# Tuning a nanobody against an Emticicia DUF3127 protein

The target is a DUF3127 domain-containing protein from Emticicia sp.

Target sequence: MELKGTIVKIKNIEVISAKTENTKDFQKREFWLRITNEKYAQTINLELHGESVAALDYFTEGQEIIVSINLKGRVVDEKCFNTLQAWRIQEVKKS

Starting nanobody, numbered sequentially along the chain: EVQLVESGGGLVQPGGSLRLSCAASGRTFRLSLMGWYRQAPGKGRELVAGIIALTGGTGYADSVKGRFTISRDNAKNTLYLQMNSLRPEDTAVYYCAFLDAYTSDPRRTDYDYWGQGTLVTVSS

All structures and binding changes described here come from a prediction model, not from measurement.

## 1. L99M

The L99M swap in the binder's CDR3 is predicted to diminish binding. Leu99 rests against the target's Arg88, whereas methionine only grazes it. Both side chains are hydrophobic, so shape may be the issue: branched leucine seems to fit the arginine better than a slender, flexible replacement. The starting design remains the baseline.

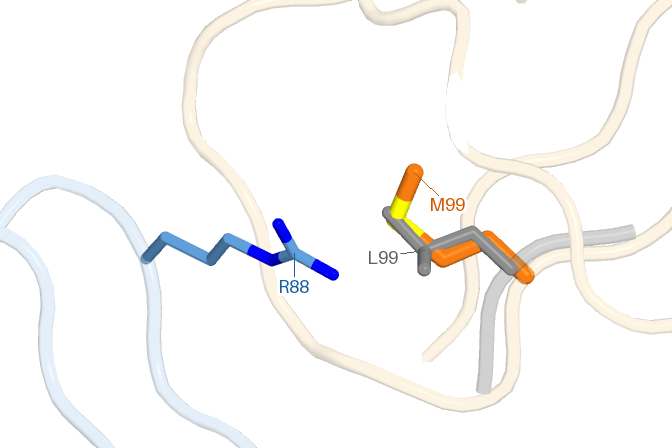
L99M beside the target's Arg88, with the old side chain in gray, the new one in orange and target residues in blue. In every panel, a dashed line is a polar contact in that particular model; the text counts only contacts that most of the models share.

## 2. G57R

G57R, in CDR2, leaves predicted binding about where it was. The binder's Gly57 has no lasting contact with the target, and the new arginine just brushes the target's Glu51. The charges are complementary, but no salt bridge forms. Elsewhere, the binder's Arg27 ends up near the target's similarly charged Lys93. The swap is not kept.

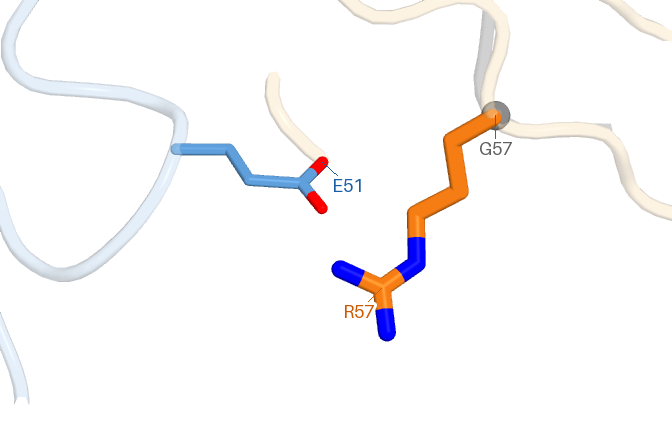
G57R and the target's Glu51.

## 3. L54K, D100E and D105S

Combining L54K in CDR2 with D100E and D105S in CDR3 brings a large predicted loss, and the mutant cannot be placed reliably on the target. In the baseline, the binder's Leu54 covers the target's helical Ala54 and Ala55, its Asp100 forms a salt bridge with the target's Lys93, and its Asp105 lies against the target's Trp87. A charged lysine looks ill suited to an alanine patch, but the three swaps cannot be judged separately.

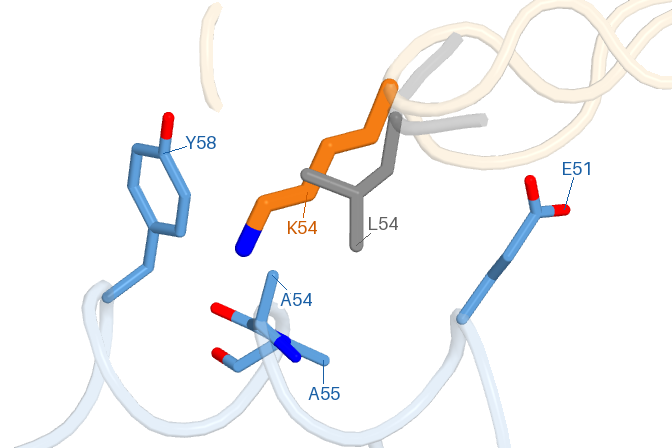
L54K, laid onto the baseline's pose, with the target's Glu51, Ala54, Ala55 and Tyr58.

## 4. D100E

On its own, D100E scores level with the baseline. The binder's longer glutamate preserves the salt bridge to the target's Lys93, and lysine's flexibility may absorb the extra length. This suggests that D100E alone does not account for the previous loss. Asp100 stays.

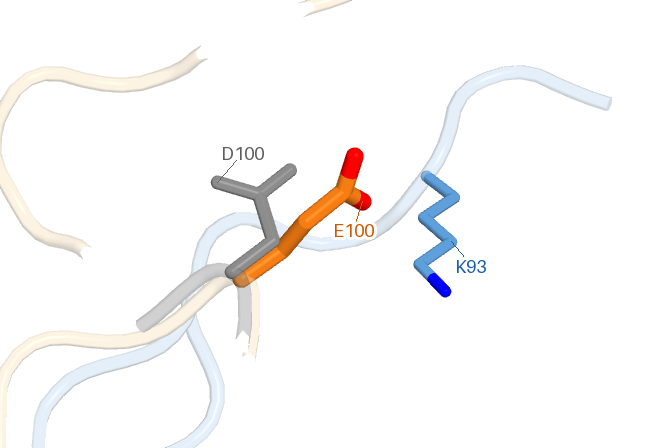
D100E and the target's Lys93.

## 5. S104F, R108F and D110W

The CDR3 mutant carrying S104F, R108F and D110W scores far below the baseline, with no dependable binding pose.

The binder's original Ser104 hydrogen-bonds to the backbone of the target's Trp87, through both its own backbone and its side chain. The binder's Arg108 leans on the same tryptophan, though it sits near the like charge of the target's Arg88, and the binder's Asp110 forms a salt bridge with Arg88. Aromatic rings cannot supply the serine's hydroxyl or the aspartate's charge, and together they may crowd the loop.

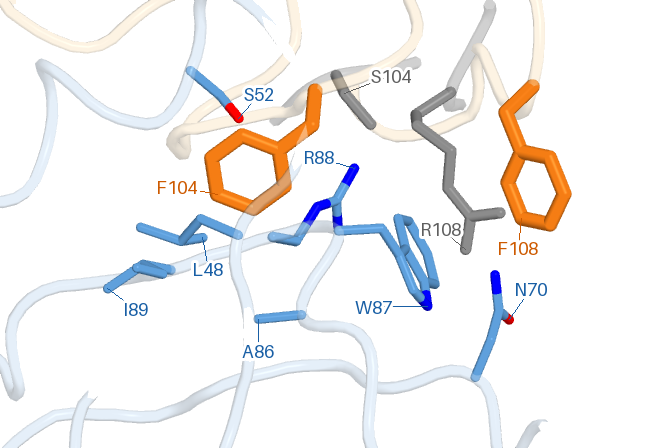
S104F and R108F with target residues including Trp87, Arg88 and Ile89.

## 6. Y113G

Y113G, at the end of CDR3, is predicted to diminish binding sharply and leaves the pose uncertain. The binder's Tyr113 makes only glancing contact with the target's Lys93, too little to explain such a drop. Perhaps the ring supports the loop's shape, which a flexible glycine would do poorly.

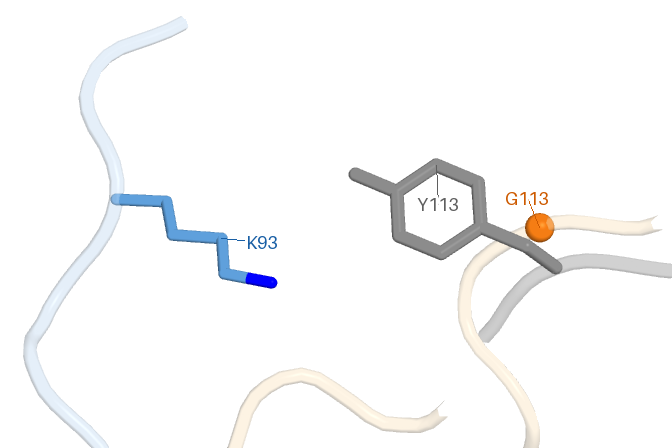
Y113G and the target's Lys93.

## 7. L54I, D112E and Y113A

A large predicted loss follows when L54I is joined by D112E and Y113A, and no convincing complex emerges. The first swap reshapes the binder's contact with the target's Ala54 and Ala55. The other two alter fringe residues: the binder's Asp112 skims the target's Gln90 and Lys93, and its Tyr113 skims Lys93. Removing the tyrosine ring is again a suspect, although the other swaps could contribute.

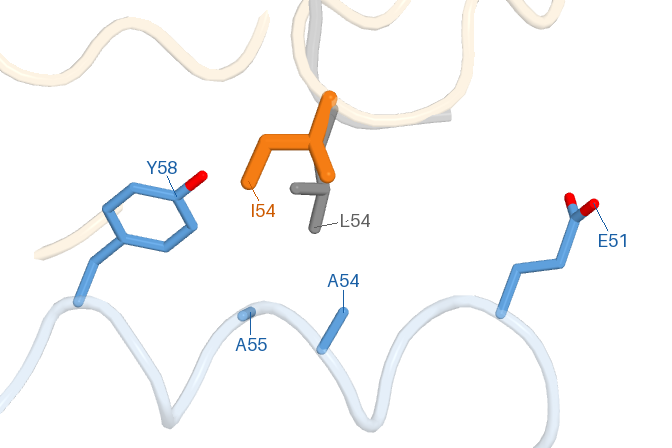
L54I, laid onto the baseline's pose, with the target's Glu51, Ala54, Ala55 and Tyr58.

## 8. S104N, D105S and Y113F

With S104N, D105S and Y113F, the nanobody scores far below the baseline and has no trustworthy placement. The binder's Ser104 and Asp105 both meet the target's Trp87 in the baseline. Asparagine can donate a hydrogen bond, but at a different reach from serine, and phenylalanine keeps the ring of the binder's Tyr113 while dropping its hydroxyl. These fairly mild changes are costly together, and the culprit is unclear.

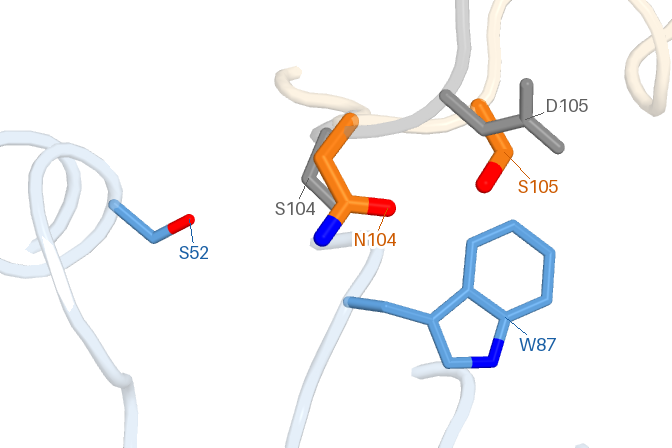
S104N and D105S with the target's Ser52 and Trp87.

## 9. R30Y, Y102H and R108N

R30Y in CDR1, together with Y102H and R108N in CDR3, is predicted to diminish binding greatly. The mutant's position on the target is unresolved.

In the baseline, the binder's Arg30 lies against the target's Tyr58, and its Arg108 against the target's Trp87. The binder's Tyr102 links two parts of the target: its side chain touches helical Ser52 and Ala55 and hydrogen-bonds to Ser52, while its backbone pairs with Ile89 on a strand. A shorter histidine may not span that gap, though both arginines are lost here too.

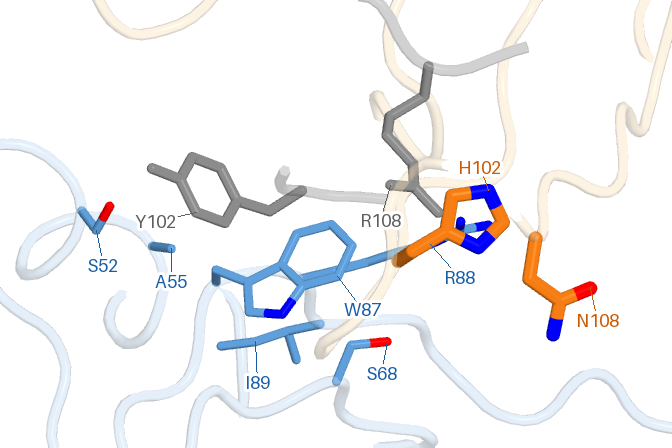
Y102H and R108N, laid onto the baseline's pose, with target residues including Ser52, Ala55, Trp87, Arg88 and Ile89.

## 10. M34L, T103E and S104T

Predicted binding hardly moves with M34L in CDR1 plus T103E and S104T in CDR3. Neither methionine nor leucine at binder position 34 engages the target steadily. The binder's Thr103 simply touches the target's Arg88, while Glu103 forms a salt bridge with it and reaches the target's Trp87. The binder's Thr104 keeps serine's hydrogen bonds and adds packing against Trp87.

Meanwhile, the binder's Ala101 takes over from Leu99 against Arg88, and its Arg27 nears the target's positive Lys93. Gains and costs may cancel, but the contacts do not settle it. None of these swaps is adopted here.

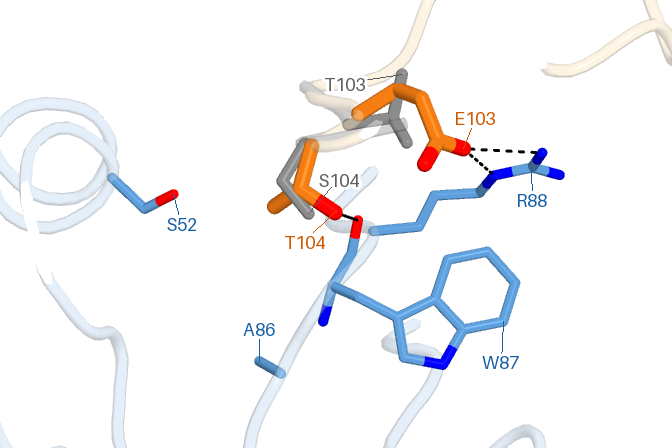
S104T and T103E with the target's Ser52, Ala86, Trp87 and Arg88.

## 11. T103D

T103D alone is predicted to boost binding. Where the binder's threonine merely rested against the target's Arg88, aspartate forms a salt bridge with it and also contacts the target's Trp87. As in the last mutant, the binder's Ala101 replaces Leu99 against Arg88, and its Arg27 approaches the target's Lys93.

The charge pairing is a plausible source of the gain. Glutamate made the same bridge without a net benefit, so aspartate's shorter reach may matter, although that comparison includes other swaps. The T103D mutant becomes the baseline.

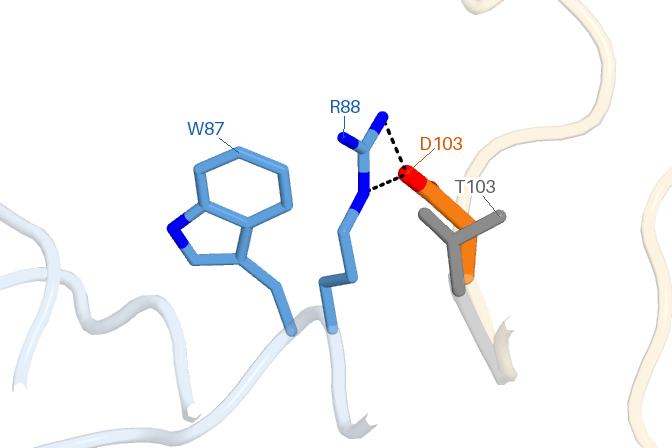
T103D with the target's Trp87 and Arg88.

## 12. R27N, Y102T and D103E

The trio of R27N, Y102T and D103E gives a steep predicted loss and no reliable pose. In the new baseline, the binder's Arg27, in CDR1, forms a salt bridge with the target's Glu91, so asparagine gives up an attraction along with the possible repulsion from Lys93. Threonine at binder position 102 is probably too short to reproduce tyrosine's contacts with the target's Ser52 and Ala55. Glutamate at 103 lengthens the acid facing the target's Arg88. Any of these could play a part.

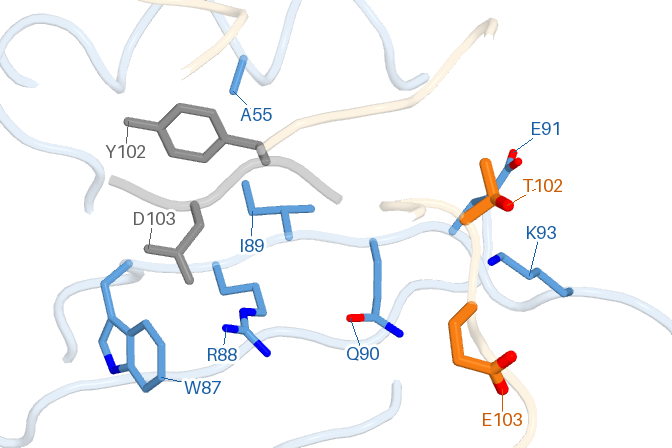
Y102T and D103E, laid onto the baseline's pose, with target residues including Ala55, Trp87, Arg88 and Ile89.

## 13. L54I

Tested singly, L54I scores below the baseline. The binder's Leu54 now touches the target's Ala54, Ala55 and Tyr58, and isoleucine touches the same residues, so the contacts offer no clear explanation. Isoleucine branches closer to the backbone, which might make for a less comfortable fit against the helix. Leucine stays.

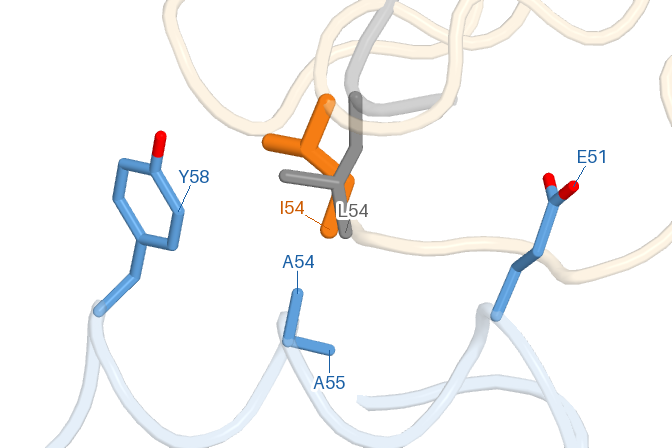
L54I with the target's Glu51, Ala54, Ala55 and Tyr58.

## 14. D103W

The predicted loss from D103W is large, and the nanobody no longer settles convincingly on the target. Tryptophan removes the binder's salt bridge with the target's Arg88 and puts a bulky ring where aspartate met the target's Trp87. Since uncharged threonine held a pose at this position, size is probably part of the problem.

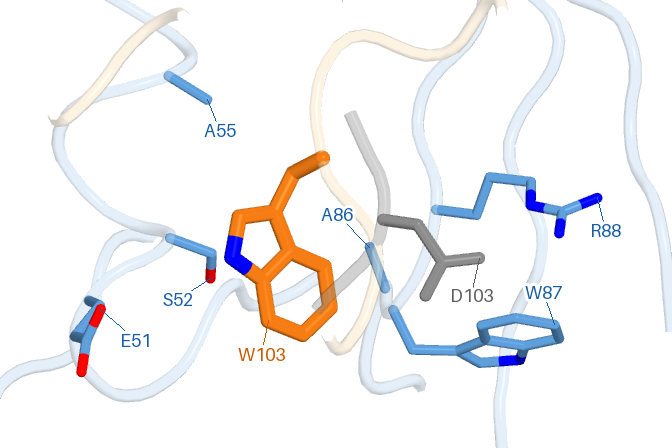
D103W with target residues including Ser52, Trp87 and Arg88.

## 15. M34L, G57R and S104T

Together, M34L, G57R and S104T produce a predicted gain. The binder's Arg57 now forms a salt bridge with the target's Glu51, which glycine cannot do. The binder's Thr104 preserves the hydrogen bonds and packing that serine has with the target's Trp87 in this baseline. Its Leu34 has no steady target contact, and its Asp103 slips away from Trp87.

The new bridge is a tempting explanation, but G57R alone was neutral in the starting design, where it only brushed Glu51. Its value may depend on the other residues, and credit belongs to the set. All three swaps join T103D in the baseline.

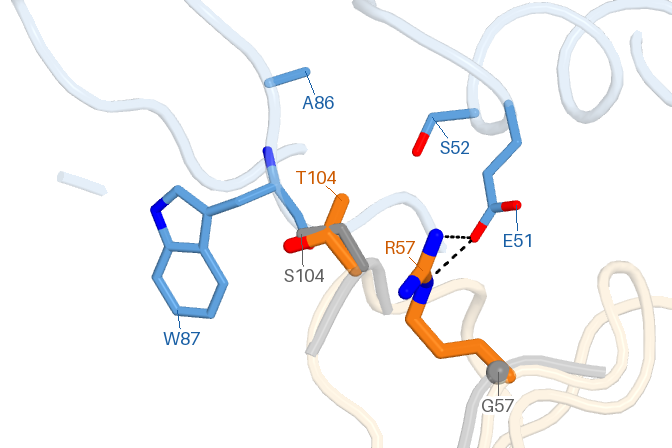
S104T and G57R with the target's Glu51, Ser52, Ala86 and Trp87.

## 16. L54I

In this updated background, L54I is again predicted to diminish binding. The binder's isoleucine keeps contact with the target's Ala55 and Tyr58 but loses Ala54. A new salt bridge between the binder's Arg30 and the target's Glu91 is not enough to compensate. The same result in two backgrounds suggests that this patch prefers leucine's shape.

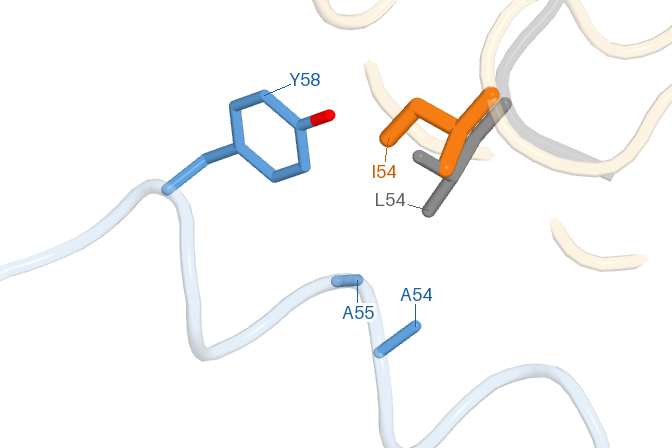
L54I with the target's Ala54, Ala55 and Tyr58.

## 17. R57G, D103T and T104S

R57G, D103T and T104S restore three starting residues, and the mutant scores below the baseline. The binder loses its salt bridges from position 57 to the target's Glu51 and from position 103 to the target's Arg88. Its Ser104 still hydrogen-bonds to the target's Trp87 but no longer packs against it, and its Leu99 returns to Arg88 in place of Ala101. Only M34L remains of the adopted swaps, so it appears insufficient to sustain the predicted gain.

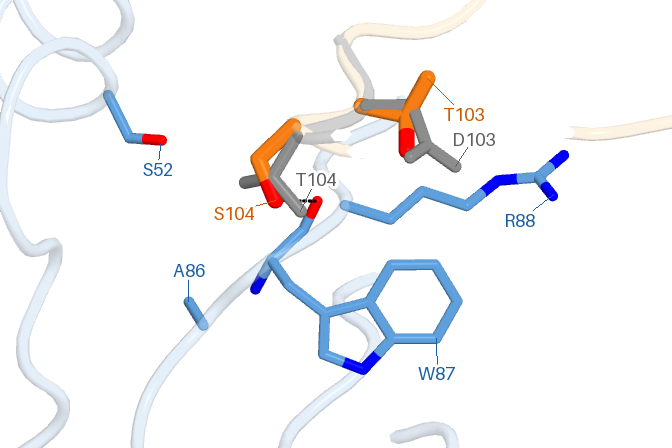
T104S and D103T with the target's Ser52, Ala86, Trp87 and Arg88.

## 18. R30Y, R57K and D103E

R30Y, R57K and D103E add up to a large predicted loss, even though much of the contact pattern survives. The binder's Tyr30 lies against the target's Tyr58 as arginine did, and its Glu103 keeps the salt bridge to the target's Arg88 while touching Trp87. Its Lys57, however, only grazes the target's Glu51. Lysine's shorter reach may cost it that bridge, but this does not clearly explain so big a drop. The baseline stands.

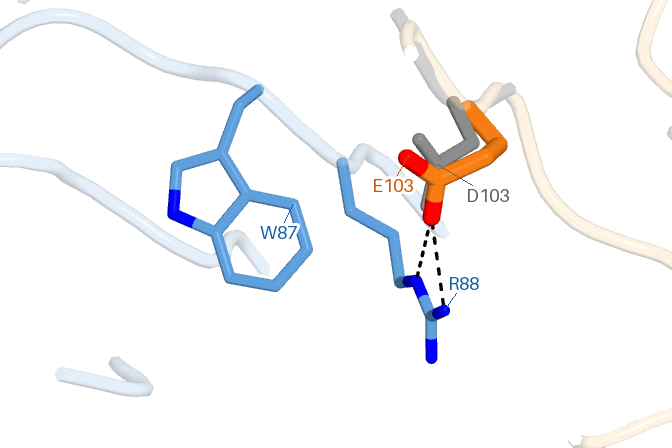
D103E with the target's Trp87 and Arg88.

## The final design

The best design is mutant 15, carrying M34L, G57R, T103D and S104T. Its predicted binding is far above the starting nanobody's, with moderate confidence in the modelled interface.

Final sequence: EVQLVESGGGLVQPGGSLRLSCAASGRTFRLSLLGWYRQAPGKGRELVAGIIALTGRTGYADSVKGRFTISRDNAKNTLYLQMNSLRPEDTAVYYCAFLDAYDTDPRRTDYDYWGQGTLVTVSS

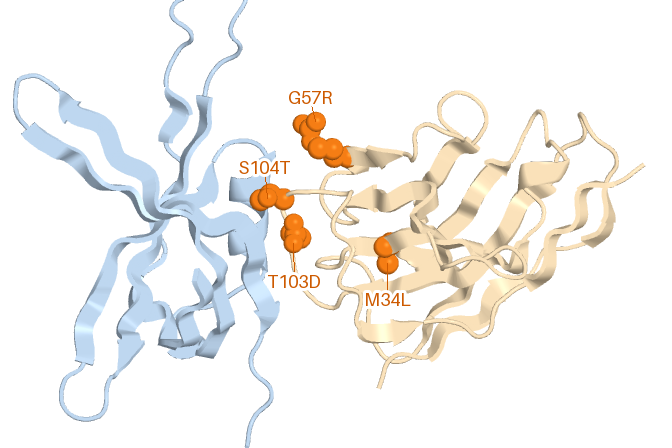
The final complex, with the target in pale blue, the binder in pale orange and side chains that differ from the start as orange spheres.

## What this target wants

Along the target's strand from Trp87 to Gln90, the predictions favor backbone pairing supported by compact side chains. The clearest single improvement is an aspartate at binder position 103, facing the target's Arg88, which also pairs with the binder's Asp110. At binder position 104, serine or threonine supplies a hydroxyl for the target's Trp87 backbone. The binder's Arg108 rests on that tryptophan, and its Ala101 meets the target's Arg88 and Gln90.

On the helical side, the predictions favor leucine at binder position 54, over the target's Ala54, Ala55 and Tyr58. The binder's Tyr102 connects the target's Ser52 and Ala55 to Ile89, and its Arg30 and Leu31 cover Tyr58, with Leu31 extending to Phe59. The target's Glu51 contacts the binder's Thr55 and pairs with its Arg57, an arginine whose predicted benefit appears only in combination.

The single swaps argue against tryptophan at binder position 103, isoleucine at 54, methionine at 99 and glycine at 113, even though Tyr113 hardly meets the target. Replacing the binder's Arg30, Tyr102 or Arg108 also calls for caution: every such mutant scores far below its baseline, although each carries other swaps as well.